Scientist: The target is acylphosphatase from Ditrysia.
Target sequence: MNSLLIITTVTSCLRLSSFSAATTVPMALRSVDFEVFGRVQGVFFRKYTKDQAEKLALKGWCRNTSKGTVEGQMQGPSDKVETMMNWLKTTGSPSSQIDKANFKNDKEISEYTFSNFDIRRDN
Starting binder: QKPSFKELYDRGEDILEMKDKVEKLIEMVEVLNEMKKYYGNSKYAKKVMVEFVELMLDDMGLN

The two are predicted to dock like this:
Amino acid sequence: MNSLLIITTVTSCLRLSSFSAATTVPMALRSVDFEVFGRVQGVFFRKYTKDQAEKLALKGWCRNTSKGTVEGQMQGPSDKVETMMNWLKTTGSPSSQIDKANFKNDKEISEYTFSNFDIRRDN
Amino acid sequence: QKPSFKELYDRGEDILEMKDKVEKLIEMVEVLNEMKKYYGNSKYAKKVMVEFVELMLDDMGLN
Repeated sequence: MNSLLIITTVTSCLRLSSFSAATTVPMALRSVDFEVFGRVQGVFFRKYTKDQAEKLALKGWCRNTSKGTVEGQMQGPSDKVETMMNWLKTTGSPSSQIDKANFKNDKEISEYTFSNFDIRRDN
Repeated sequence: QKPSFKELYDRGEDILEMKDKVEKLIEMVEVLNEMKKYYGNSKYAKKVMVEFVELMLDDMGLN
């Protein structure tokens, strides 16, 4: 048995296994904090954010801030988090006007720390 | 004793989170009547009232 052939075969098997297993991890969870700037208060931004998050099966929360932004936290599969990030940057509620969206504390997590997506009051 | 528009808006948003559709509808009609009574000439308030109605129709599966 040629040593090069054995090494190539094992490497190919590992690549196929790694490719098959590593191209996506549907259950890998991601947590991202966000803050959205613009005309985003008094325009149902939190309601539409909750509805969109529920459509994407994301967990977390959002609230109005005293400085006129909407802030929150979202958790879920990375592809759904990416979809939500794009929505927060480009779409929002029908009457909103988004100036920018900032994202921070973007990390992989091992489990959800929220059971639903809630609108928070007071702050 | 005229409620501020912000108070009415916040009440309307809280009502949207209610689970019981009949109670939600009854309470929303009350808020919308107050908005119309005190703020019915405001262009912004009219847009808000329309959006509340649209959101209620979505909840009932009518849109």
Every structure and every binding result discussed here is a computer prediction, not a laboratory measurement. The first mutant combines Y9I and L55F with F52M. Position 9 is on the binder's helix 1, the other two on helix 3. How does it compare with the starting binder?

Colleague: It is expected to enhance affinity. The binder's Tyr9 touches the target's Gly42 and Phe44 and hydrogen-bonds to the backbone of Phe44; Ile9 keeps the touch but gives up that bond. Met52 still rests on the target's Phe44, as Phe52 does. Phe55 covers the same target residues as Leu55: Phe44, Lys47 and Tyr48. Its aromatic ring probably suits Phe44 and Tyr48, though three swaps arrive together and none can claim the gain. Elsewhere, the binder's Lys6 picks up a hydrogen bond to the target's Gln41. Ile9, Met52 and Phe55 all go into the running best.

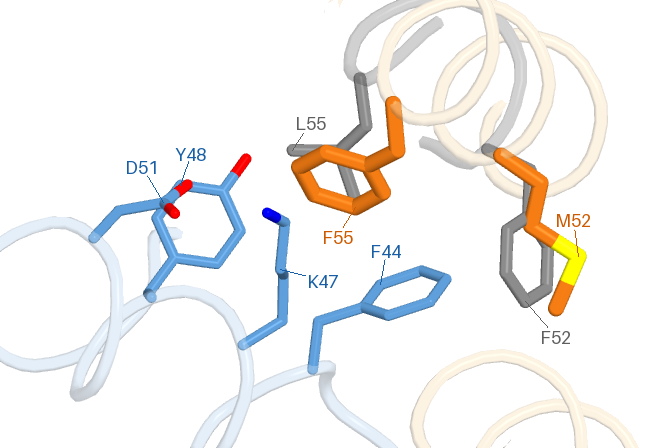
L55F and F52M beside the target's Phe44, Lys47, Tyr48 and Asp51, with old side chains in gray, new ones in orange and target residues in blue. Dashes in these pictures mark polar contacts in a single prediction; the text goes by what most predictions agree on, which may be fewer bonds.

Scientist: Next, E13N on helix 1, with Y44W and F55W on helix 3?

Colleague: The predicted effect is strongly negative, so the running best stays. Its Glu13 is busy: it lies against the target's Phe44, Arg46 and Lys47, forms a salt bridge with Arg46, and its side chain hydrogen-bonds to the backbone of Phe45, Arg46 and Lys47. The binder's Tyr44 hydrogen-bonds to the target's Ser95. For the mutant, the model settles on no reliable placement, so its new contacts can't be read. Asn13 is shorter and uncharged, so it can't replace the salt bridge, which is a likely part of the loss. The two Trp swaps remain possible contributors.

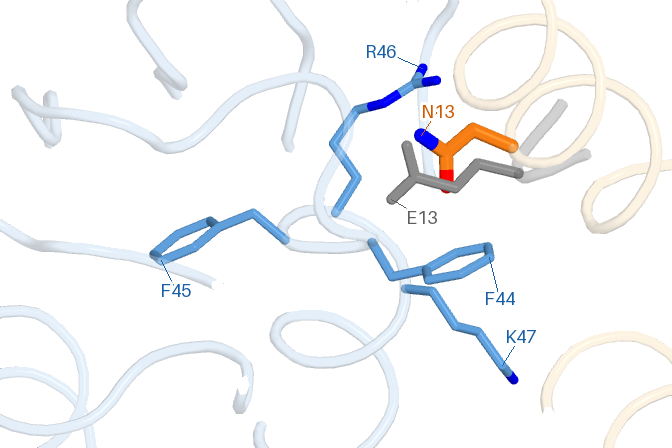
E13N, laid onto the earlier design's pose, near the target's Phe44, Phe45, Arg46 and Lys47.

Scientist: What about Y44W with F55Q, leaving Glu13 alone?

Colleague: This mutant ranks far worse than the running best. Phe55 lies over the target's Phe44, Lys47 and Tyr48, and Gln55 would put a polar side chain where an aromatic one sits. That is a plausible reason for the drop, but Trp44 changes at the same time, and again the predicted complex is too uncertain to show what either residue does.

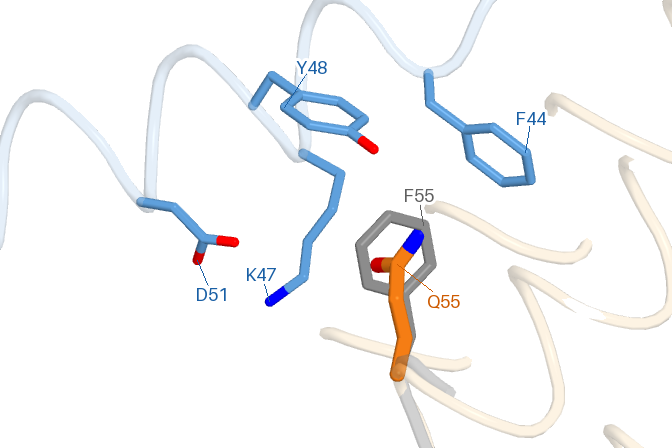
F55Q, laid onto the earlier design's pose, with the target's Phe44, Lys47, Tyr48 and Asp51.

Scientist: Now E17K on helix 1, together with V48L on helix 3?

Colleague: The modelled interface deteriorates badly, and neither swap is kept. In the running best, Glu17 forms a salt bridge with the target's Lys50, touches Ile119 and hydrogen-bonds to that residue's backbone, despite having the like-charged Asp118 nearby. Lys17 keeps its contacts with Ile119 but loses Lys50 and ends up close to another positive residue, Arg121. Leu48 still meets the target's Phe44, just as Val48 does. The reversed charge at 17 is the likelier problem, though the pair isn't separated.

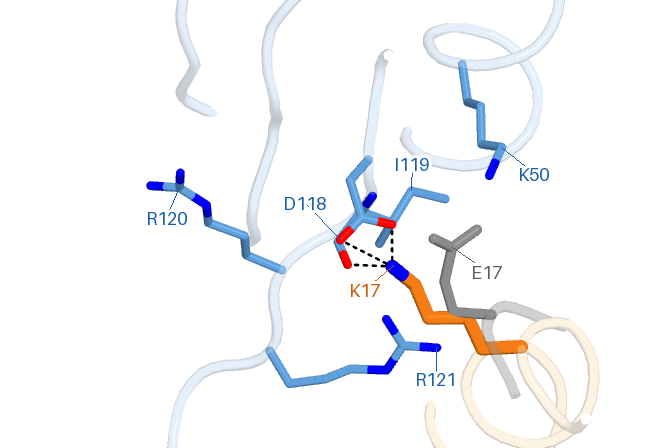
E17K among the target's Lys50, Asp118, Ile119, Arg120 and Arg121.

Scientist: And K6T, D10L and F55Y in one mutant?

Colleague: It is expected to reduce affinity by a wide margin. Lys6 hydrogen-bonds to the target's Gln41 and lies along Gln41 and Gly42. Asp10 is also well used: its side chain hydrogen-bonds to Asn64 and to the backbone of Gly42, while its own backbone bonds to Arg46. Leu10 has no polar group in its side chain to make such bonds, which may explain much of the loss. With three swaps and no dependable pose, the shares of Thr6 and Tyr55 stay unknown. The running best is unchanged.

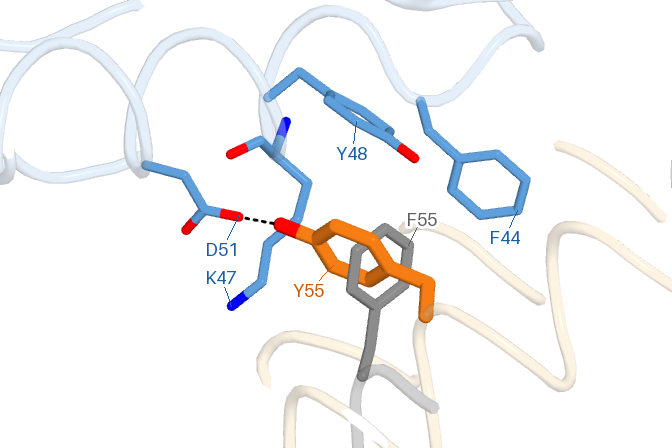
F55Y with the target's Phe44, Lys47, Tyr48 and Asp51.

Scientist: Try K6E and D14T on helix 1, plus E51D on helix 3.

Colleague: Far worse again in the predictions, so all three are dropped. Asp14 forms salt bridges with the target's Arg46 and Arg121, and Glu51 touches Phe44 and hydrogen-bonds to Tyr48. Asp51 has the same charge as Glu51 but is shorter, so it may not reach as well. That is only one candidate: Lys6 also changes charge, Thr14 gives up a charge, and the mutant's contacts can't be trusted enough to choose between them.

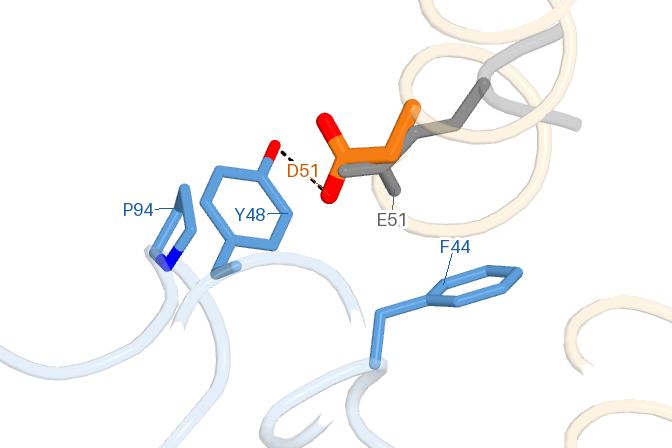
E51D beside the target's Phe44, Tyr48 and Pro94.

Scientist: How does L16Q with E17R do?

Colleague: The predicted effect is negative, and large. Leu16 rests on the target's Lys47, next along the helix from Glu17 and its salt bridge with Lys50. Arg17 would set a positive charge against Lys50, so repulsion probably replaces attraction there. Gln16 is more polar than Leu16 and may matter too, but the model gives no firm position for either. The running best keeps Leu16 and Glu17.

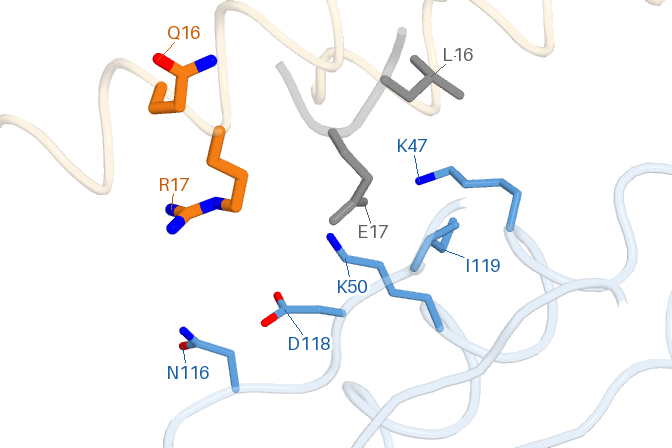
E17R and L16Q, laid onto the earlier design's pose, near the target's Lys47, Lys50, Asn116, Asp118 and Ile119.

Scientist: E13D keeps the negative charge. What happens when it is paired with Y44F?

Colleague: The mutant ranks far worse. Asp13 has the right charge for the target's Arg46 but is one carbon shorter than Glu13, so it may struggle to hold the same set of contacts. Phe44 in the binder, meanwhile, has no hydroxyl with which to keep Tyr44's hydrogen bond to the target's Ser95. Either could hurt, and without a settled pose the two can't be told apart. Both are left out.

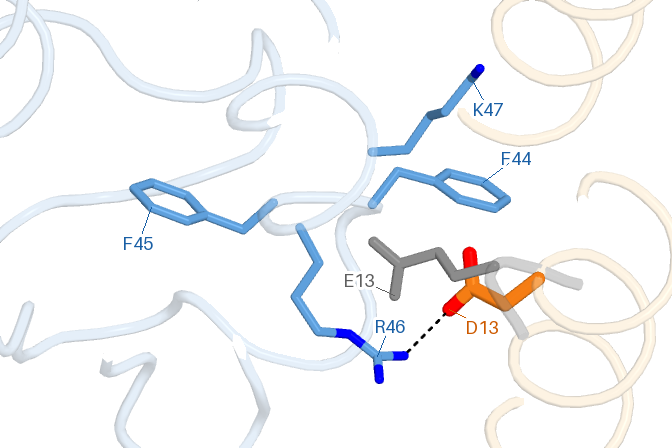
E13D with the target's Phe44, Phe45, Arg46 and Lys47.

Scientist: G40P is in a loop and E51Q is on helix 3. What do they do together?

Colleague: The modelled interface improves, and both swaps join the running best. Position 40 has no steady contact with the target, before or after. Gln51 does what Glu51 does, touching the target's Phe44 and hydrogen-bonding to Tyr48, which suggests that a negative charge isn't needed there. The contacts don't explain why the mutant ranks higher, and the gain can't be assigned to either swap.

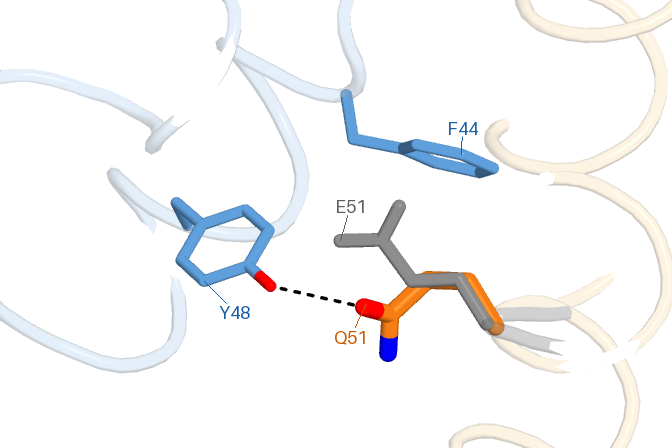
E51Q beside the target's Phe44 and Tyr48.

Scientist: With Pro40 and Gln51 in place, what about the neighbors E13M and D14L?

Colleague: That pair is expected to reduce affinity severely. Met13 is long enough to touch the target but has no charge for Arg46 and can't make Glu13's hydrogen bonds to the backbone of Phe45, Arg46 and Lys47. Asp14, which here forms a salt bridge with Arg46 and touches Arg121, is lost as well. The loss of Glu13's polar contacts looks like a good reason, but this mutant alone doesn't separate the two. The running best stands.

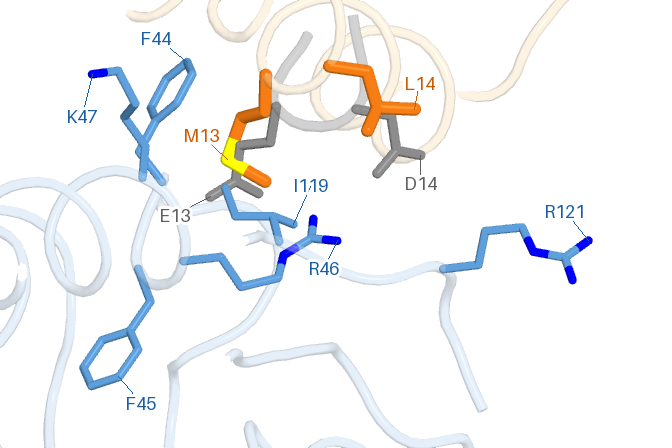
E13M and D14L near the target's Phe44, Phe45, Arg46, Lys47, Ile119 and Arg121.

Scientist: And E13I, E17K and F55A?

Colleague: It ranks far below the running best. Three well-connected residues change at once: Glu13 with its Arg46 salt bridge, Glu17 with its Lys50 salt bridge, and Phe55 over the target's Phe44, Lys47 and Tyr48. The swaps remove two negative charges facing a positive patch and shrink a large aromatic side chain, so a collapse in predicted binding isn't surprising. No reliable pose emerges, and the damage can't be divided among them.

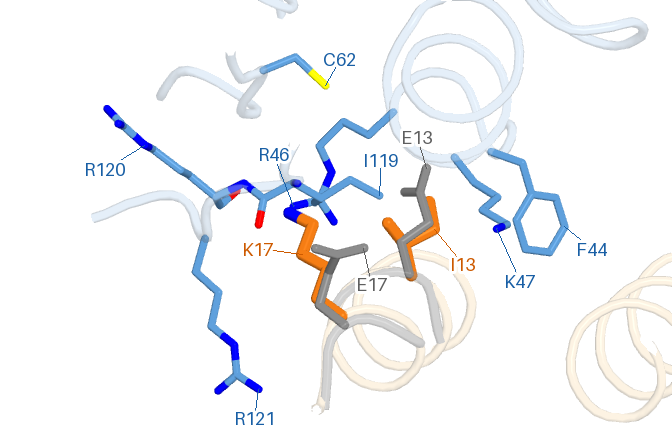
E13I and E17K, laid onto the earlier design's pose, with the target's Phe44, Arg46, Lys47, Cys62, Ile119, Arg120 and Arg121.

Scientist: Would I9F with E17Q be milder, since Gln17 is neutral rather than positive?

Colleague: No, the predicted effect is still strongly negative. Phe9 touches the target's Gly42 and Phe44, as Ile9 does. Gln17 stays against Lys50 and Ile119 and hydrogen-bonds to Lys50, but it loses both the salt bridge there and the bond to Ile119's backbone. Losing that charge pairing is a likely cost. The binder's Lys6 also leaves Gln41 and Gly42 for a salt bridge with the target's Asp122, so the shift reaches beyond position 17. Ile9 and Glu17 remain.

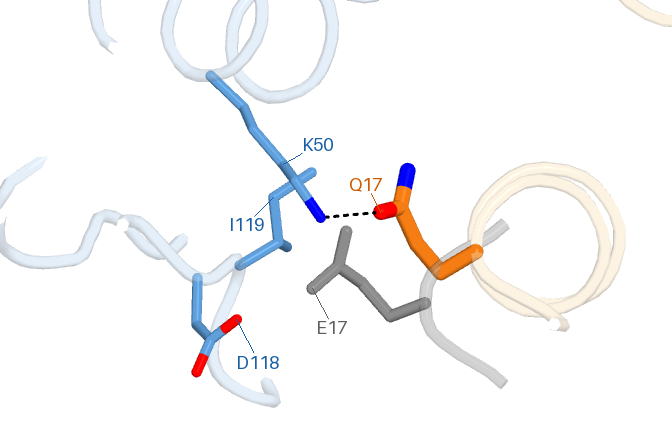
E17Q with the target's Lys50, Asp118 and Ile119.

Scientist: The next mutant only trades greasy residues for similar ones: I9L, L16I and V48I.

Colleague: Even so, the modelled interface deteriorates greatly. Leu9 keeps the target's Gly42 but loses Phe44, while Ile16 gains Phe44 and keeps Lys47. Ile48 still touches Phe44. Lys6 lets go of Gln41 and Gly42, yet Glu13 gains hydrogen bonds to the backbone of Gly42 and Phe44. This mix of gains and losses doesn't account for so large a drop. Side-chain shape may matter here, but no single swap can be blamed, and none is adopted.

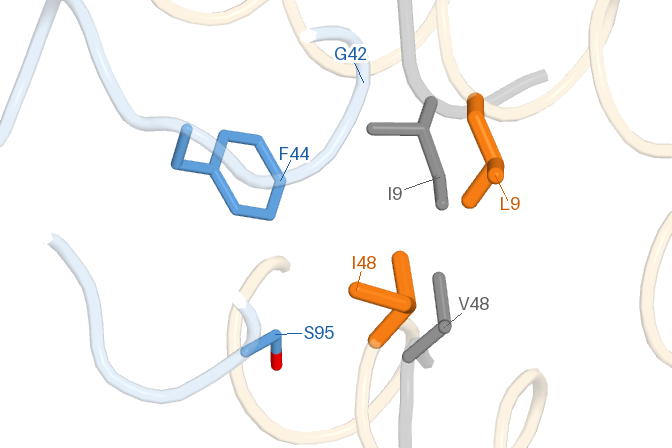
I9L and V48I near the target's Gly42, Phe44 and Ser95, with the old binder laid onto the new pose.

Scientist: What does D14L do by itself?

Colleague: It is expected to enhance affinity, and Leu14 enters the running best. Leu14 still touches the target's Arg121 but gives up Asp14's salt bridge with Arg46. The binder's Asp10 now makes a salt bridge with Arg46 instead, which may offset the loss. This also clarifies the earlier E13M and D14L pair: on the same background, D14L alone ranks better, so adding E13M is what turns the prediction sharply negative.

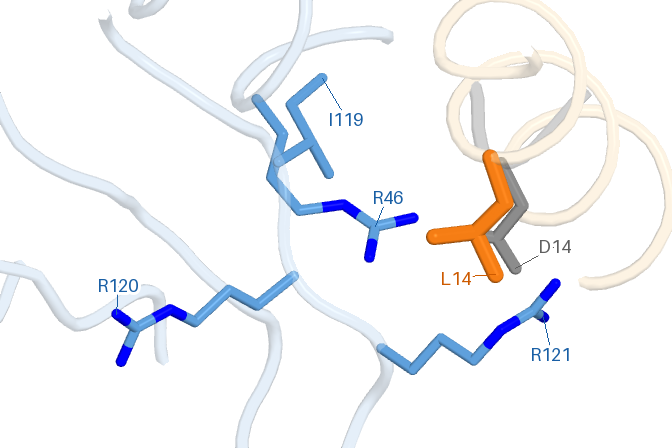
D14L beside the target's Arg46, Ile119, Arg120 and Arg121.

Scientist: Then D10N, also a single swap?

Colleague: It ranks worse, though the drop is smaller than the large ones so far. Asn10 keeps the hydrogen bonds to the target's Asn64 and the backbone of Gly42, and its own backbone still bonds to Arg46. Only the salt bridge with Arg46 disappears. The lost negative charge is therefore the likely reason, and Asp10 stays.

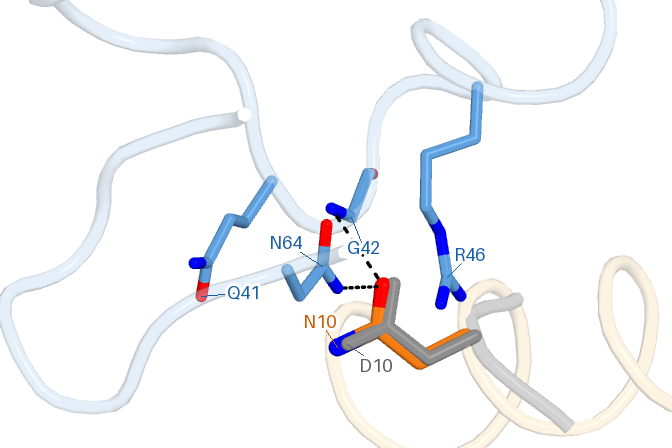
D10N with the target's Gln41, Gly42, Arg46 and Asn64.

Scientist: And D10H at the same position?

Colleague: The predicted effect is negative again, this time by a large margin. His10 lacks the negative charge that pairs with the target's Arg46, and it is bulkier than Asp10, which may be why it ranks so low. The model finds no dependable placement, so whether any of the old hydrogen bonds survive is unclear. Asp10 is retained.

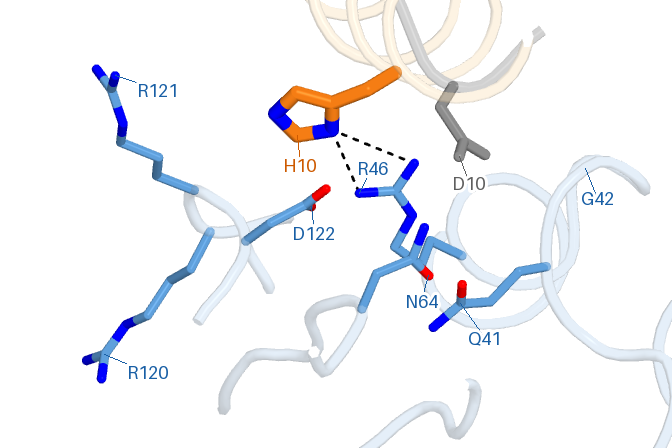
D10H among the target's Gln41, Gly42, Arg46, Asn64, Arg120, Arg121 and Asp122.

Scientist: What about K6E combined with L14A?

Colleague: This mutant is expected to reduce affinity heavily. Glu6 has no steady contact with the target, whereas Lys6 holds Gln41 and Gly42. Ala14 still touches Arg121. Nearby, Asp10 loses its hydrogen bonds to Asn64 and the backbone of Gly42, and Glu13 gains a salt bridge with Arg121. The lost contacts around Lys6 and Asp10 fit the poor ranking, but the two swaps aren't separated. Neither is carried forward.

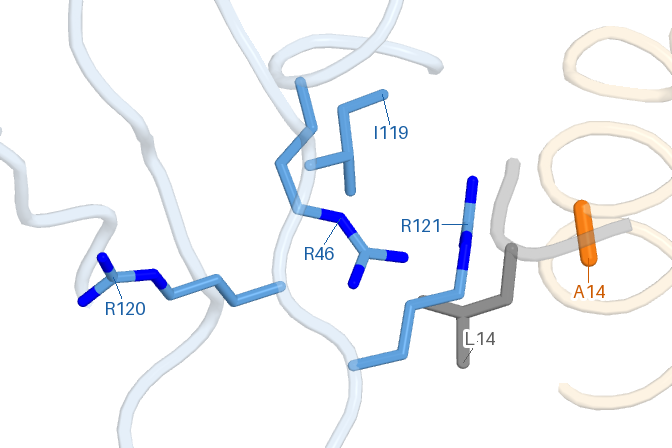
L14A with the target's Arg46, Ile119, Arg120 and Arg121.

Scientist: So which design comes out on top?

Colleague: The one with Y9I, D14L, G40P, E51Q, F52M and L55F. It ranks far better than the starting binder, and its predicted interface is confident.
Final binder: QKPSFKELIDRGELILEMKDKVEKLIEMVEVLNEMKKYYPNSKYAKKVMVQMVEFMLDDMGLN

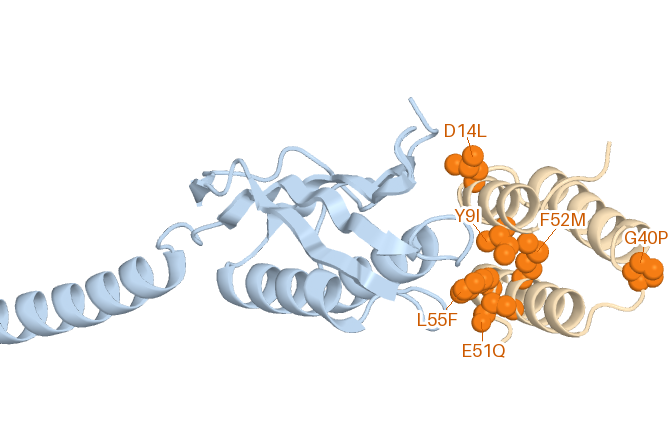
The whole final complex, with the target in pale blue, the binder in pale orange and the side chains that differ from the start as orange spheres.

Scientist: What does this target want from a binder?

Colleague: The predictions favor acids on helix 1 facing the target's positive residues. Glu13 is the clearest case: Asn, Asp, Met and Ile all appear in far worse mutants, and the Met result can be isolated. It seems to need both charge and length. Asp10 should stay acidic, since Asn and His each rank worse alone. Glu17 looks similar, as Lys, Arg and Gln all fail there, though always alongside other swaps.

On helix 3, the target's Phe44 and Tyr48 favor a large aromatic at 55. Phe serves best so far, while Trp, Tyr, Gln and Ala appear only in losing combinations. Position 51 accepts Gln, a neutral side chain long enough to reach Tyr48. Met52 and Val48 rest on Phe44.

Scientist: And the remaining positions?

Colleague: Ile9 and Leu16 supply hydrophobic contact, and even close relatives do poorly there in combination. Lys6 is worth keeping for Gln41 and Gly42, with the same caveat. Position 14 prefers Leu to Asp, so not every salt bridge is worth preserving. Tyr44 has not been tested alone, so its importance remains open. Above all, avoid placing positive charge near Lys50 or removing the acids that face Arg46.